# Recognition of a Chloroflexota phosphoribosyl transferase by a nanobody

A glutamate beside the amino terminus marks one edge of the site considered here, on a phosphoribosyl transferase from Chloroflexota. It offers a partner a carboxylate, a short hydrocarbon stem and the backbone of a strand. Beyond it lies a valine-rich stretch flanked by helices bearing charged residues.

Target sequence: MEISSAKVLFNDRYDAGHQLAQRLTEYQGHSVIVLAIPNGGVPVGLGIARALDAELDLVIVRKIPLPLNPEAGFGAVADDGTVILNEELVKKAGLSQQQINDQVARVRDAIRQRSLLYRKERPLVLLRGKTVIVTDDGLASGFTMKAAVESVRRRHPGQVVIAVPVASAAAMEQITPIADSVVTIAVGSMARFAVVNFYRHWHDLRDAEVIQCLEEWRSRRFGPERSIEEPASQRRGRGLFRHSQS

Starting nanobody (VHH): EVQLVESGGRLVRTGGSLRLSCAASGFTISTYTMGWFRQAPGKEREVVAAIRGFNGKTTHASFVKGRFTISRDNAKNTVYLQMNSLKPEDTAVYYCAALLGARPAPAKNFEYWGQGTQVTVSS

In silico complex, binder last:
Amino acid sequence: MEISSAKVLFNDRYDAGHQLAQRLTEYQGHSVIVLAIPNGGVPVGLGIARALDAELDLVIVRKIPLPLNPEAGFGAVADDGTVILNEELVKKAGLSQQQINDQVARVRDAIRQRSLLYRKERPLVLLRGKTVIVTDDGLASGFTMKAAVESVRRRHPGQVVIAVPVASAAAMEQITPIADSVVTIAVGSMARFAVVNFYRHWHDLRDAEVIQCLEEWRSRRFGPERSIEEPASQRRGRGLFRHSQS
Amino acid sequence: EVQLVESGGRLVRTGGSLRLSCAASGFTISTYTMGWFRQAPGKEREVVAAIRGFNGKTTHASFVKGRFTISRDNAKNTVYLQMNSLKPEDTAVYYCAALLGARPAPAKNFEYWGQGTQVTVSS
């Protein structure tokens, strides 16, 4: 759907994920991994992962805030250590190399802490040869998505699909060259684009909700429904109920 | 309100050339992947060529192998199919279709369709 003025399209991020998943049925039967950009991308990614019976994981990307205006960013850092700078903004803001290095280091530390919180000690999922679907709750500028995709490409996926419920036309132009496919429900051409305006219910997702989405899906795929038949000599020593069902 | 209107289909001789046009209204073709499809009697609809939304990347089916070229004119909101070295097996109804975004996709995923234009290639 192409739209020139904002309108409510989705009840919430879970509904957006359900609707978006209906546009991705061509990937059923593929070896798919869904990577959600936290926090807002996680409920959307859950909807896709459910529909495709796919593994759900994160690609953690954070903007690098300007020292004097933390609402604005001059780059992004991804959880594999990838750093992307907006070179034009760096020059315009007059940032020294030391200021850049300090801000990058702080963002890398923040990413490390979020990774421990959300993944605990689990390794990153292997992407080599897979169909990787990278998702978020919407794209205004596309800068965080560009950083996420660059990070993902370094892990040698078979193909990269960007899937988001809503994107600005400007974001679509930025991300189309870097993905094998871009799938969306709506493209907005209005001058003032805000992702929140397409949602009836919008809240800041807290870390607990992110964790619950990931654990709920992981429990369904790997929980107690696994075979209980195992060699009699080893059954009790494995701690088979390490995964929470609650 | 969304409309796709194909034109230019006619009878041509083997080896001839033909240009099909698809005039779009109710949407901006540059935000859509635009495709040409064809359907011969008793056969399923098949993709001929596509031009992706935003970046304009084109793809062509192997069976047209350099004979057909998809293009678009964003100012006129029109998509074209230039058809050269026509063969009797190119005889079909040709359809224009649109799909939001920038992706290759099978026919079942396309959202909007024209009524079609008949191309007939005589021996």
């Amino acid at each position: 759907m192409e739209i020139s003025s904002a309108k409510v399209l989705f009840n919430d991020r879970y509904d957006a994920g359900h609707q978006l998943a209906q546009r991705l049925t061509e990937y059923q039967g593929h070896s798919v991994i869904v990577l959600a950009i936290p926090n807002g991308g996680v409920p959307v990614g859950l909807g896709i992962a459910r529909a495709l019976d796919a593994e759900l994981d994160l690609v953690i990307v954070r903007k690098i805030p300007l020292p004097l205006n933390p609402e604005a960013g001059f780059g992004a850092v991804a959880d594999d250590g990838t750093v992307i700078l907006n070179e034009e903004l760096v020059k315009k803001a007059g940032l020294s190399q030391q200021q850049i290095n300090d801000q990058v280091a702080r963002v890398r530390d923040a990413i490390r802490q979020r990774s421990l919180l959300y993944r605990k000690e689990r390794p990153l999922v292997l992407l080599r040869g897979k169909t990787v679907i990278v998702t978020d709750d919407g794209l205004a500028s596309g800068f965080t998505m560009k950083a996420a995709v660059e990070s993902v490409r370094r892990r040698h996926p078979g193909q990269v699909v960007i899937a988001v419920p809503v994107a600005s036309a400007a974001a679509m132009e930025q991300i189309t060259p870097i993905a094998d496919s871009v799938v969306t429900i709506a493209v907005g051409s209005m001058a003032r684009f805000a992702v929140v305006n397409f949602y009836r219910h919008w809240h800041d997702l807290r870390d607990a909700e992110v964790i619950q989405c990931l654990e709920e899906w992981r429990s369904r795929r790997f929980g107690p429904e696994r075979s209980i038949e195992e060699p009699a000599s080893q059954r009790r020593g494995r701690g088979l109920f390490r995964h929470s069902q609650s | 309100e969304v409309q796709l209107v194909e034109s230019g289909g006619r009878l041509v001789r083997t080896g001839g050339s033909l240009r099909l046009s698809c005039a779009a209204s109710g949407f901006t073709i540059s935000t859509y992947t635009m495709g040409w499809f064809r359907q011969a009697p008793g056969k399923e609809r098949e993709v001929v060529a596509a031009i992706r939304g935003f970046n304009g990347k084109t793809t062509h089916a192997s069976f047209v192998k350099g004979r057909f070229t998809i293009s678009r004119d964003n100012a006129k909101n029109t998509v074209y199919l230039q058809m050269n070295s026509l063969k009797p097996e190119d005889t079909a109804v040709y359809y224009c279709a649109a799909l939001l975004g920038a992706r290759p996709a099978p026919a079942k995923n396309f959202e909007y369709w024209g009524q079609g234009t008949q191309v007939t290639v005589s021996s």

Numbering runs sequentially along each chain, without an antibody scheme. Every structure is computed, and every binding outcome is inferred from those models rather than measured.

Initially, the binder's CDR1 meets that glutamate, target E2, while CDR2 rests against the helix carrying target M172 and T176. CDR3 follows the strand around target V182 and reaches target R23 and E26. Each mutant is made from the baseline, the best design so far, and all edits are to the binder.

## 1. L100F and R103L

In CDR3, L100 lies against target M1, T184, A186 and V187. R103 forms a salt bridge with target E26, hydrogen-bonds to the R23 backbone and touches S181 and V183. Replacing both is expected to reduce affinity sharply, and no reliable binding mode emerges. Lost charge pairing or crowding by the ring could be responsible.

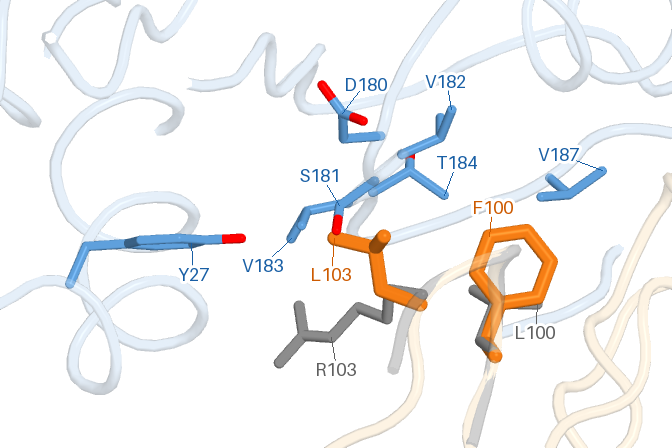
L100F and R103L near target S181, V183, T184 and V187, with old side chains gray, new ones orange and target residues blue. Each close-up shows one of several predicted models, with close polar atoms joined by dashes; the discussion ignores those that don't recur across predictions.

## 2. T31Q and G101R

T31 in CDR1 hydrogen-bonds to target E2, while G101 in CDR3 grazes target M172 and V182. The mutant is a far poorer predicted binder and cannot be placed with confidence. Arginine may not fit where glycine sits, although the glutamine could also contribute.

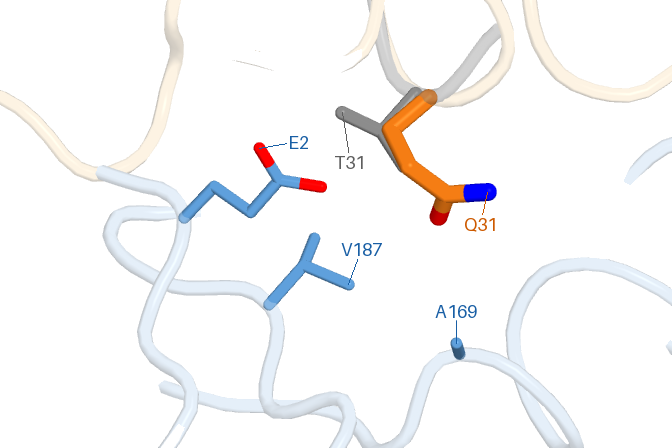
T31Q beside target E2, A169 and V187.

## 3. S30R and N109F

S30 in CDR1 has no lasting partner, and N109 in CDR3 hydrogen-bonds to target E26. Together the edits give a predicted gain, and both enter the baseline.

R30 forms a salt bridge with target E173, and F109 leans against target E26. Binder N55 also gains a hydrogen bond to the target's T176 backbone. The new charge pair is a plausible benefit, but neither edit is tested alone.

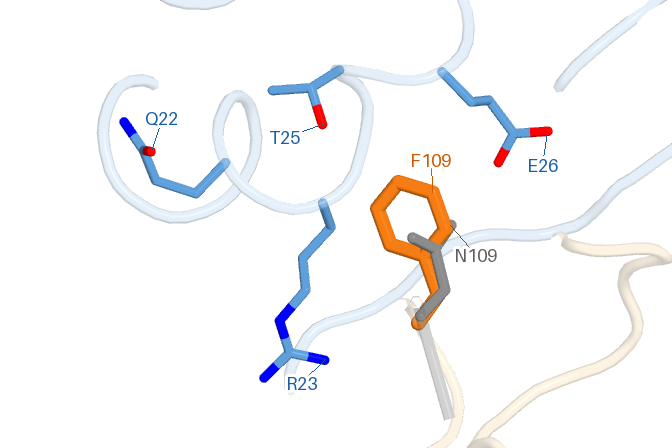
N109F beside target Q22, R23, T25 and E26.

## 4. T31F

This edit removes the CDR1 hydroxyl that hydrogen-bonds to target E2. It is predicted to stabilize the complex and is carried forward.

The ring spreads across target E2, A169, V187 and S189, while binder Y32 acquires a hydrogen bond to the E2 backbone. Covering this partly nonpolar patch is probably worth more than the threonine's bond, for which water can compete.

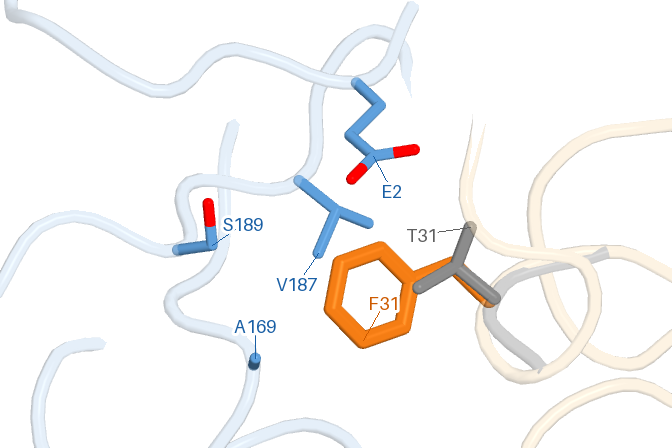
T31F with target E2, A169, V187 and S189.

## 5. F54N

F54 in CDR2 covers target M172, E173 and T176. Asparagine brings a predicted loss, so the baseline stands.

N54 touches and hydrogen-bonds to target T176 but gives up the rest of that helical face. Among nearby shifts, binder N55 and A102 lose interactions with T176. A small amide apparently cannot replace the ring's broad coverage.

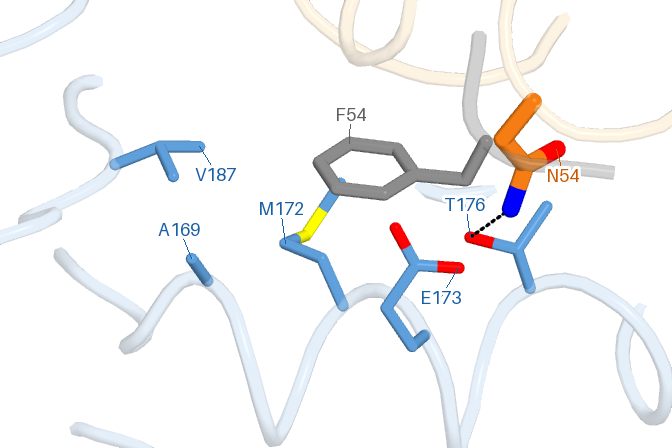
F54N near target M172, E173 and T176.

## 6. F27R and G101A

Both original residues make only glancing contact, F27 in CDR1 with target E2 and G101 with target M172 and V182. The pair of edits is predicted to destabilize the complex severely, leaving its geometry uncertain.

Such light contacts do not explain the result. F27 may support the fold of CDR1, or G101 may permit a backbone shape that alanine disfavors.

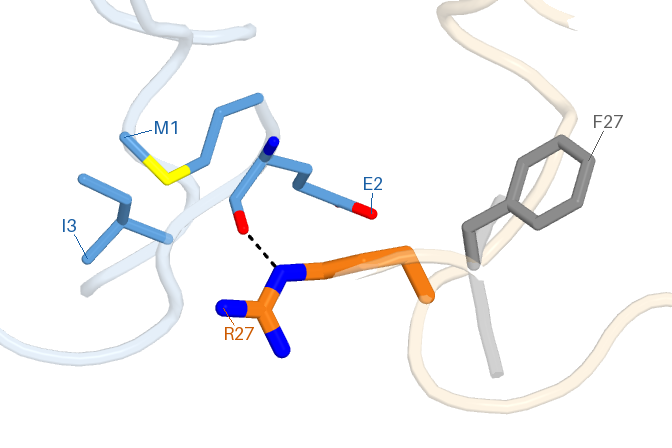
F27R beside target M1, E2 and I3.

## 7. F31D and A102F

F31 covers the patch between target E2 and V187. A102 in CDR3 touches target T176 and shares a main-chain hydrogen bond with target V182. A large predicted loss follows, with no dependable arrangement of the partners. Aspartate could be repelled by E2, while a bulky residue at 102 could pry the paired backbones apart.

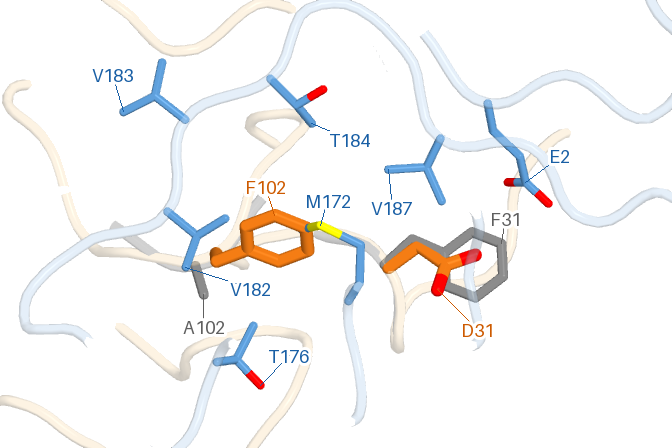
F31D and A102F among target E2, T176, V182 and V187.

## 8. L100Y

L100 nestles against target M1 and the run from T184 to V187. Tyrosine alone makes a much poorer predicted binder, for which no convincing complex is found. The space probably suits a compact aliphatic group better than a long, rigid ring with a polar tip. That reading also fits the first mutant, which puts phenylalanine here.

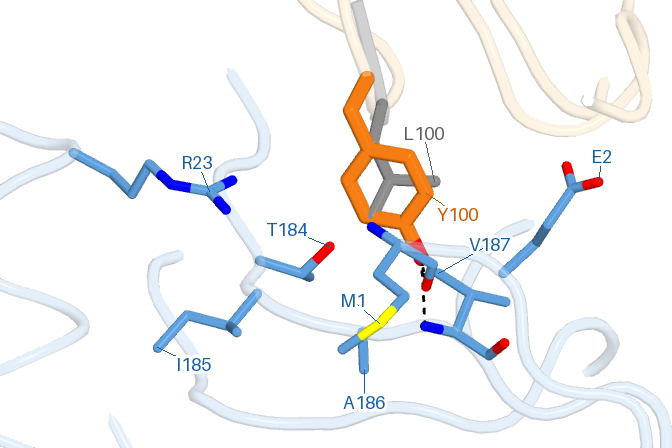
L100Y with target M1, T184, I185, A186 and V187.

## 9. F31L and A105G

F31 contacts target E2, A169, V187 and S189, whereas A105 in CDR3 merely brushes target E26. These edits are expected to reduce affinity and are not kept.

L31 retains only E2 and V187, G105 stays marginal, and binder F109 shifts from target E26 to R23. Leucine's smaller footprint is a likely cost, though glycine may also loosen CDR3.

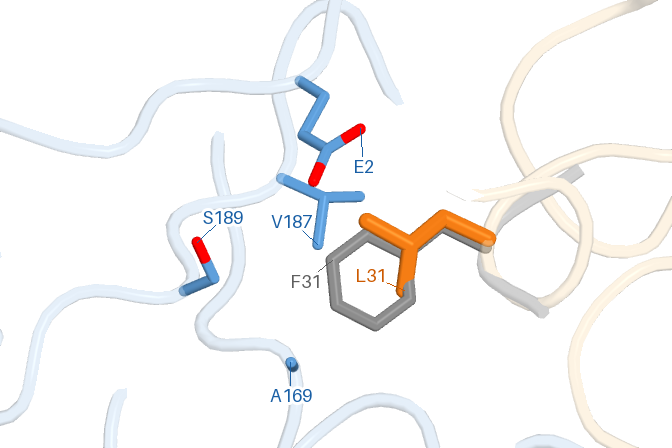
F31L beside target E2, A169, V187 and S189.

## 10. F27E

F27 sits just within reach of target E2. With glutamate in its place, the nanobody is a poorer predicted binder.

E27 contacts E2 and hydrogen-bonds to its backbone, but brings like charges together. Binder T28 and Y32 each lose a hydrogen bond to E2. Repulsion and a disturbed CDR1 seem to outweigh the added contact.

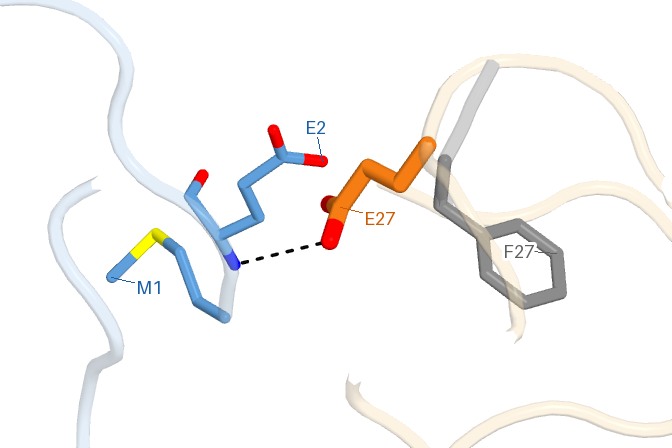
F27E next to target M1 and E2.

## 11. F31S and F54Y

F31 lies over target E2, A169, V187 and S189, and F54 over target M172, E173 and T176. Changing both gives a predicted loss.

Y54 keeps the same helical partners. S31 makes only a hydrogen bond to target E2, much as the original threonine does, and binder Y32 loses its bond to the E2 backbone. The contacts point toward position 31, without excluding a cost from the tyrosine.

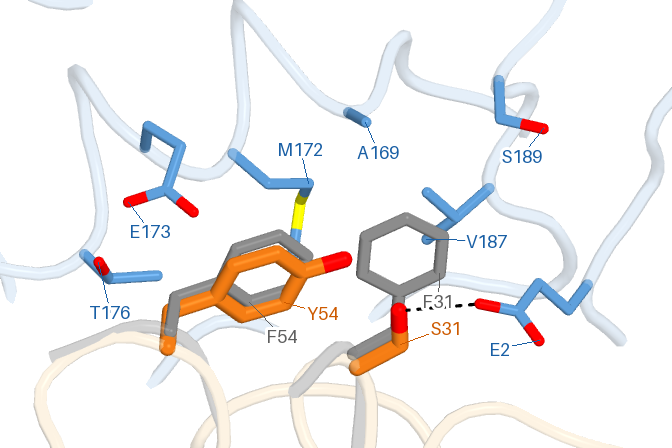
F31S and F54Y near target E2, M172, E173, T176 and V187.

## 12. R52N and R103F

R52 in CDR2 hydrogen-bonds to the backbone of target D180. R103 pairs with target E26, bonds to the R23 backbone and touches V183. Exchanging both arginines is expected to reduce affinity greatly, and the nanobody's placement becomes unreliable. Asparagine probably lacks the reach of R52, and phenylalanine cannot supply the polar bonds of R103. Their separate costs are unknown.

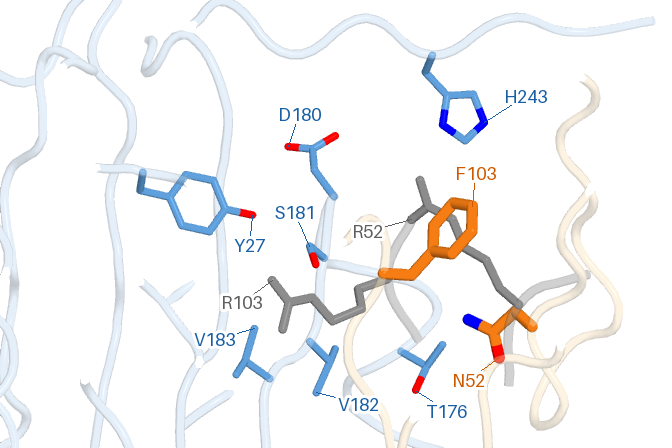
R52N and R103F near target T176, D180, S181 and V183.

## 13. Y32D

Y32 in CDR1 hydrogen-bonds to the backbone of target E2. This single edit is predicted to destabilize the complex markedly, and no trustworthy interface remains to inspect. Aspartate is probably too short to keep the bond, and it puts negative charge near E2. Losing the ring may also weaken support for the surrounding loops.

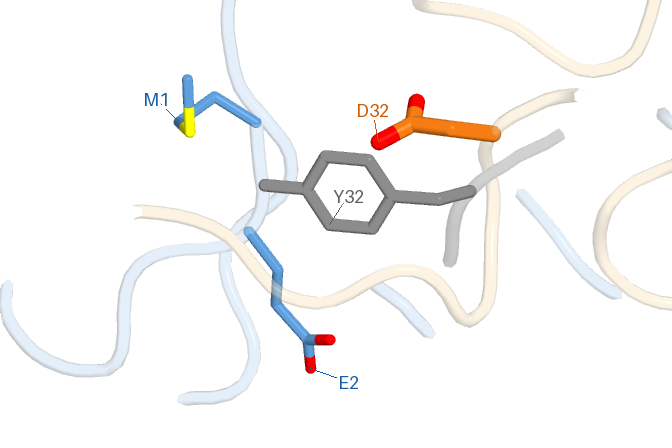
Y32D beside target M1 and E2.

## 14. L100I and P104F

L100 contacts target M1 and T184 through V187, while P104, also in CDR3, skims target E26, D180 and S181. The mutant is a better predicted binder and becomes the baseline.

I100 keeps target M1, T184 and V187, and F104 only grazes target E26. Binder Y32 now touches target M1, and binder A102 settles against target V182. The hydrogen bond to the target's T176 backbone passes from binder N55 to R52. Since the edited residues gain no partners, the benefit may come from reseating the loops, through either edit or both.

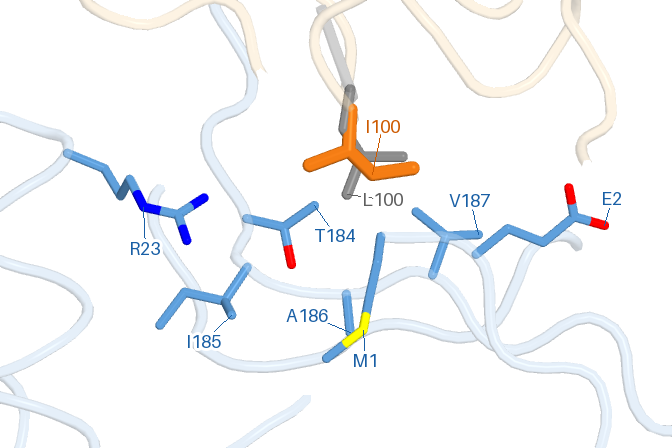
L100I with target M1, T184, A186 and V187.

## 15. F109Y and E111W

In the current baseline, F109 rests against target R23, and its CDR3 neighbor E111 forms a salt bridge with the same arginine. The edits produce a predicted loss and are set aside.

Y109 keeps the R23 contact and adds hydrogen bonds to target T25 and the backbone of T25 and E26. W111 finds no consistent partner. Losing the salt bridge plausibly costs more than these bonds return, so tyrosine's own value remains open.

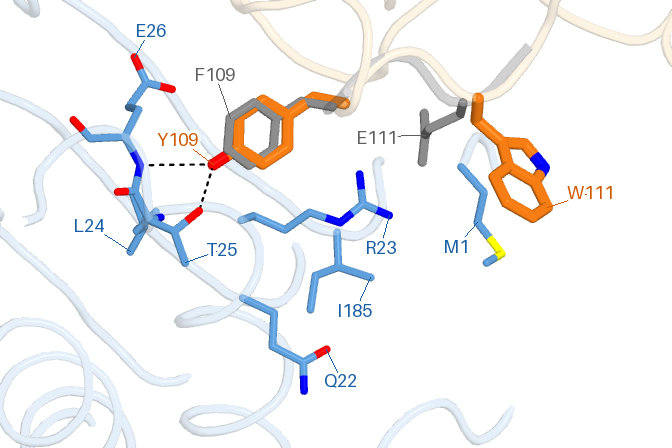
F109Y and E111W near target R23, T25 and E26.

## The resulting design

The best design overall is mutant 14, which carries S30R, T31F, L100I, P104F and N109F. It is a far better predicted binder than the starting nanobody, and its interface is modelled with confidence.

Final sequence: EVQLVESGGRLVRTGGSLRLSCAASGFTIRFYTMGWFRQAPGKEREVVAAIRGFNGKTTHASFVKGRFTISRDNAKNTVYLQMNSLKPEDTAVYYCAALIGARFAPAKFFEYWGQGTQVTVSS

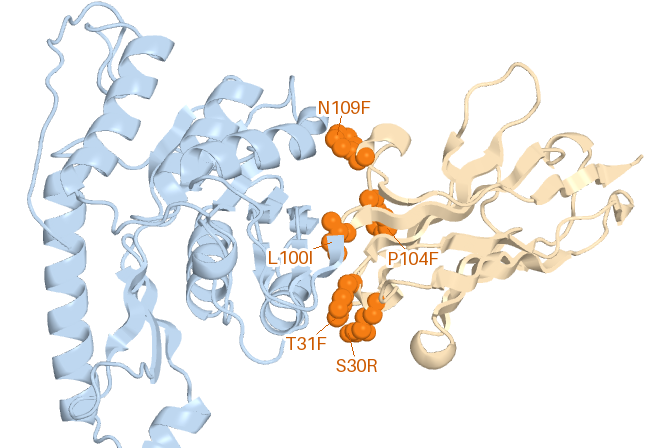
The whole final complex, with the target pale blue, the binder pale orange and side chains that differ from the start as orange spheres.

## What the target asks of a binder

The predictions favor aromatic coverage in two places: phenylalanine at binder position 31, over target E2, A169, V187 and S189, and a ring at 54, against the helix bearing target M172 and T176. Position 100 appears to prefer a branched aliphatic side chain. Small residues at 101 and 102 accompany the backbone pairing with target V182, although both are changed only in combination with other edits.

Polar contacts surround this center in the favored models. Binder T28 and Y32 hydrogen-bond to target E2, and binder R52 reaches the target backbone at T176 and D180. Binder R30, R103 and E111 pair with target E173, E26 and R23, respectively.

The predictions disfavor acidic residues near target E2, rings at binder position 100, smaller side chains at 31 or 54, and combinations that trade a salt bridge for a hydrophobic group. An added hydrogen bond is not expected to enhance affinity here when it comes at the expense of ring coverage or charge complementarity.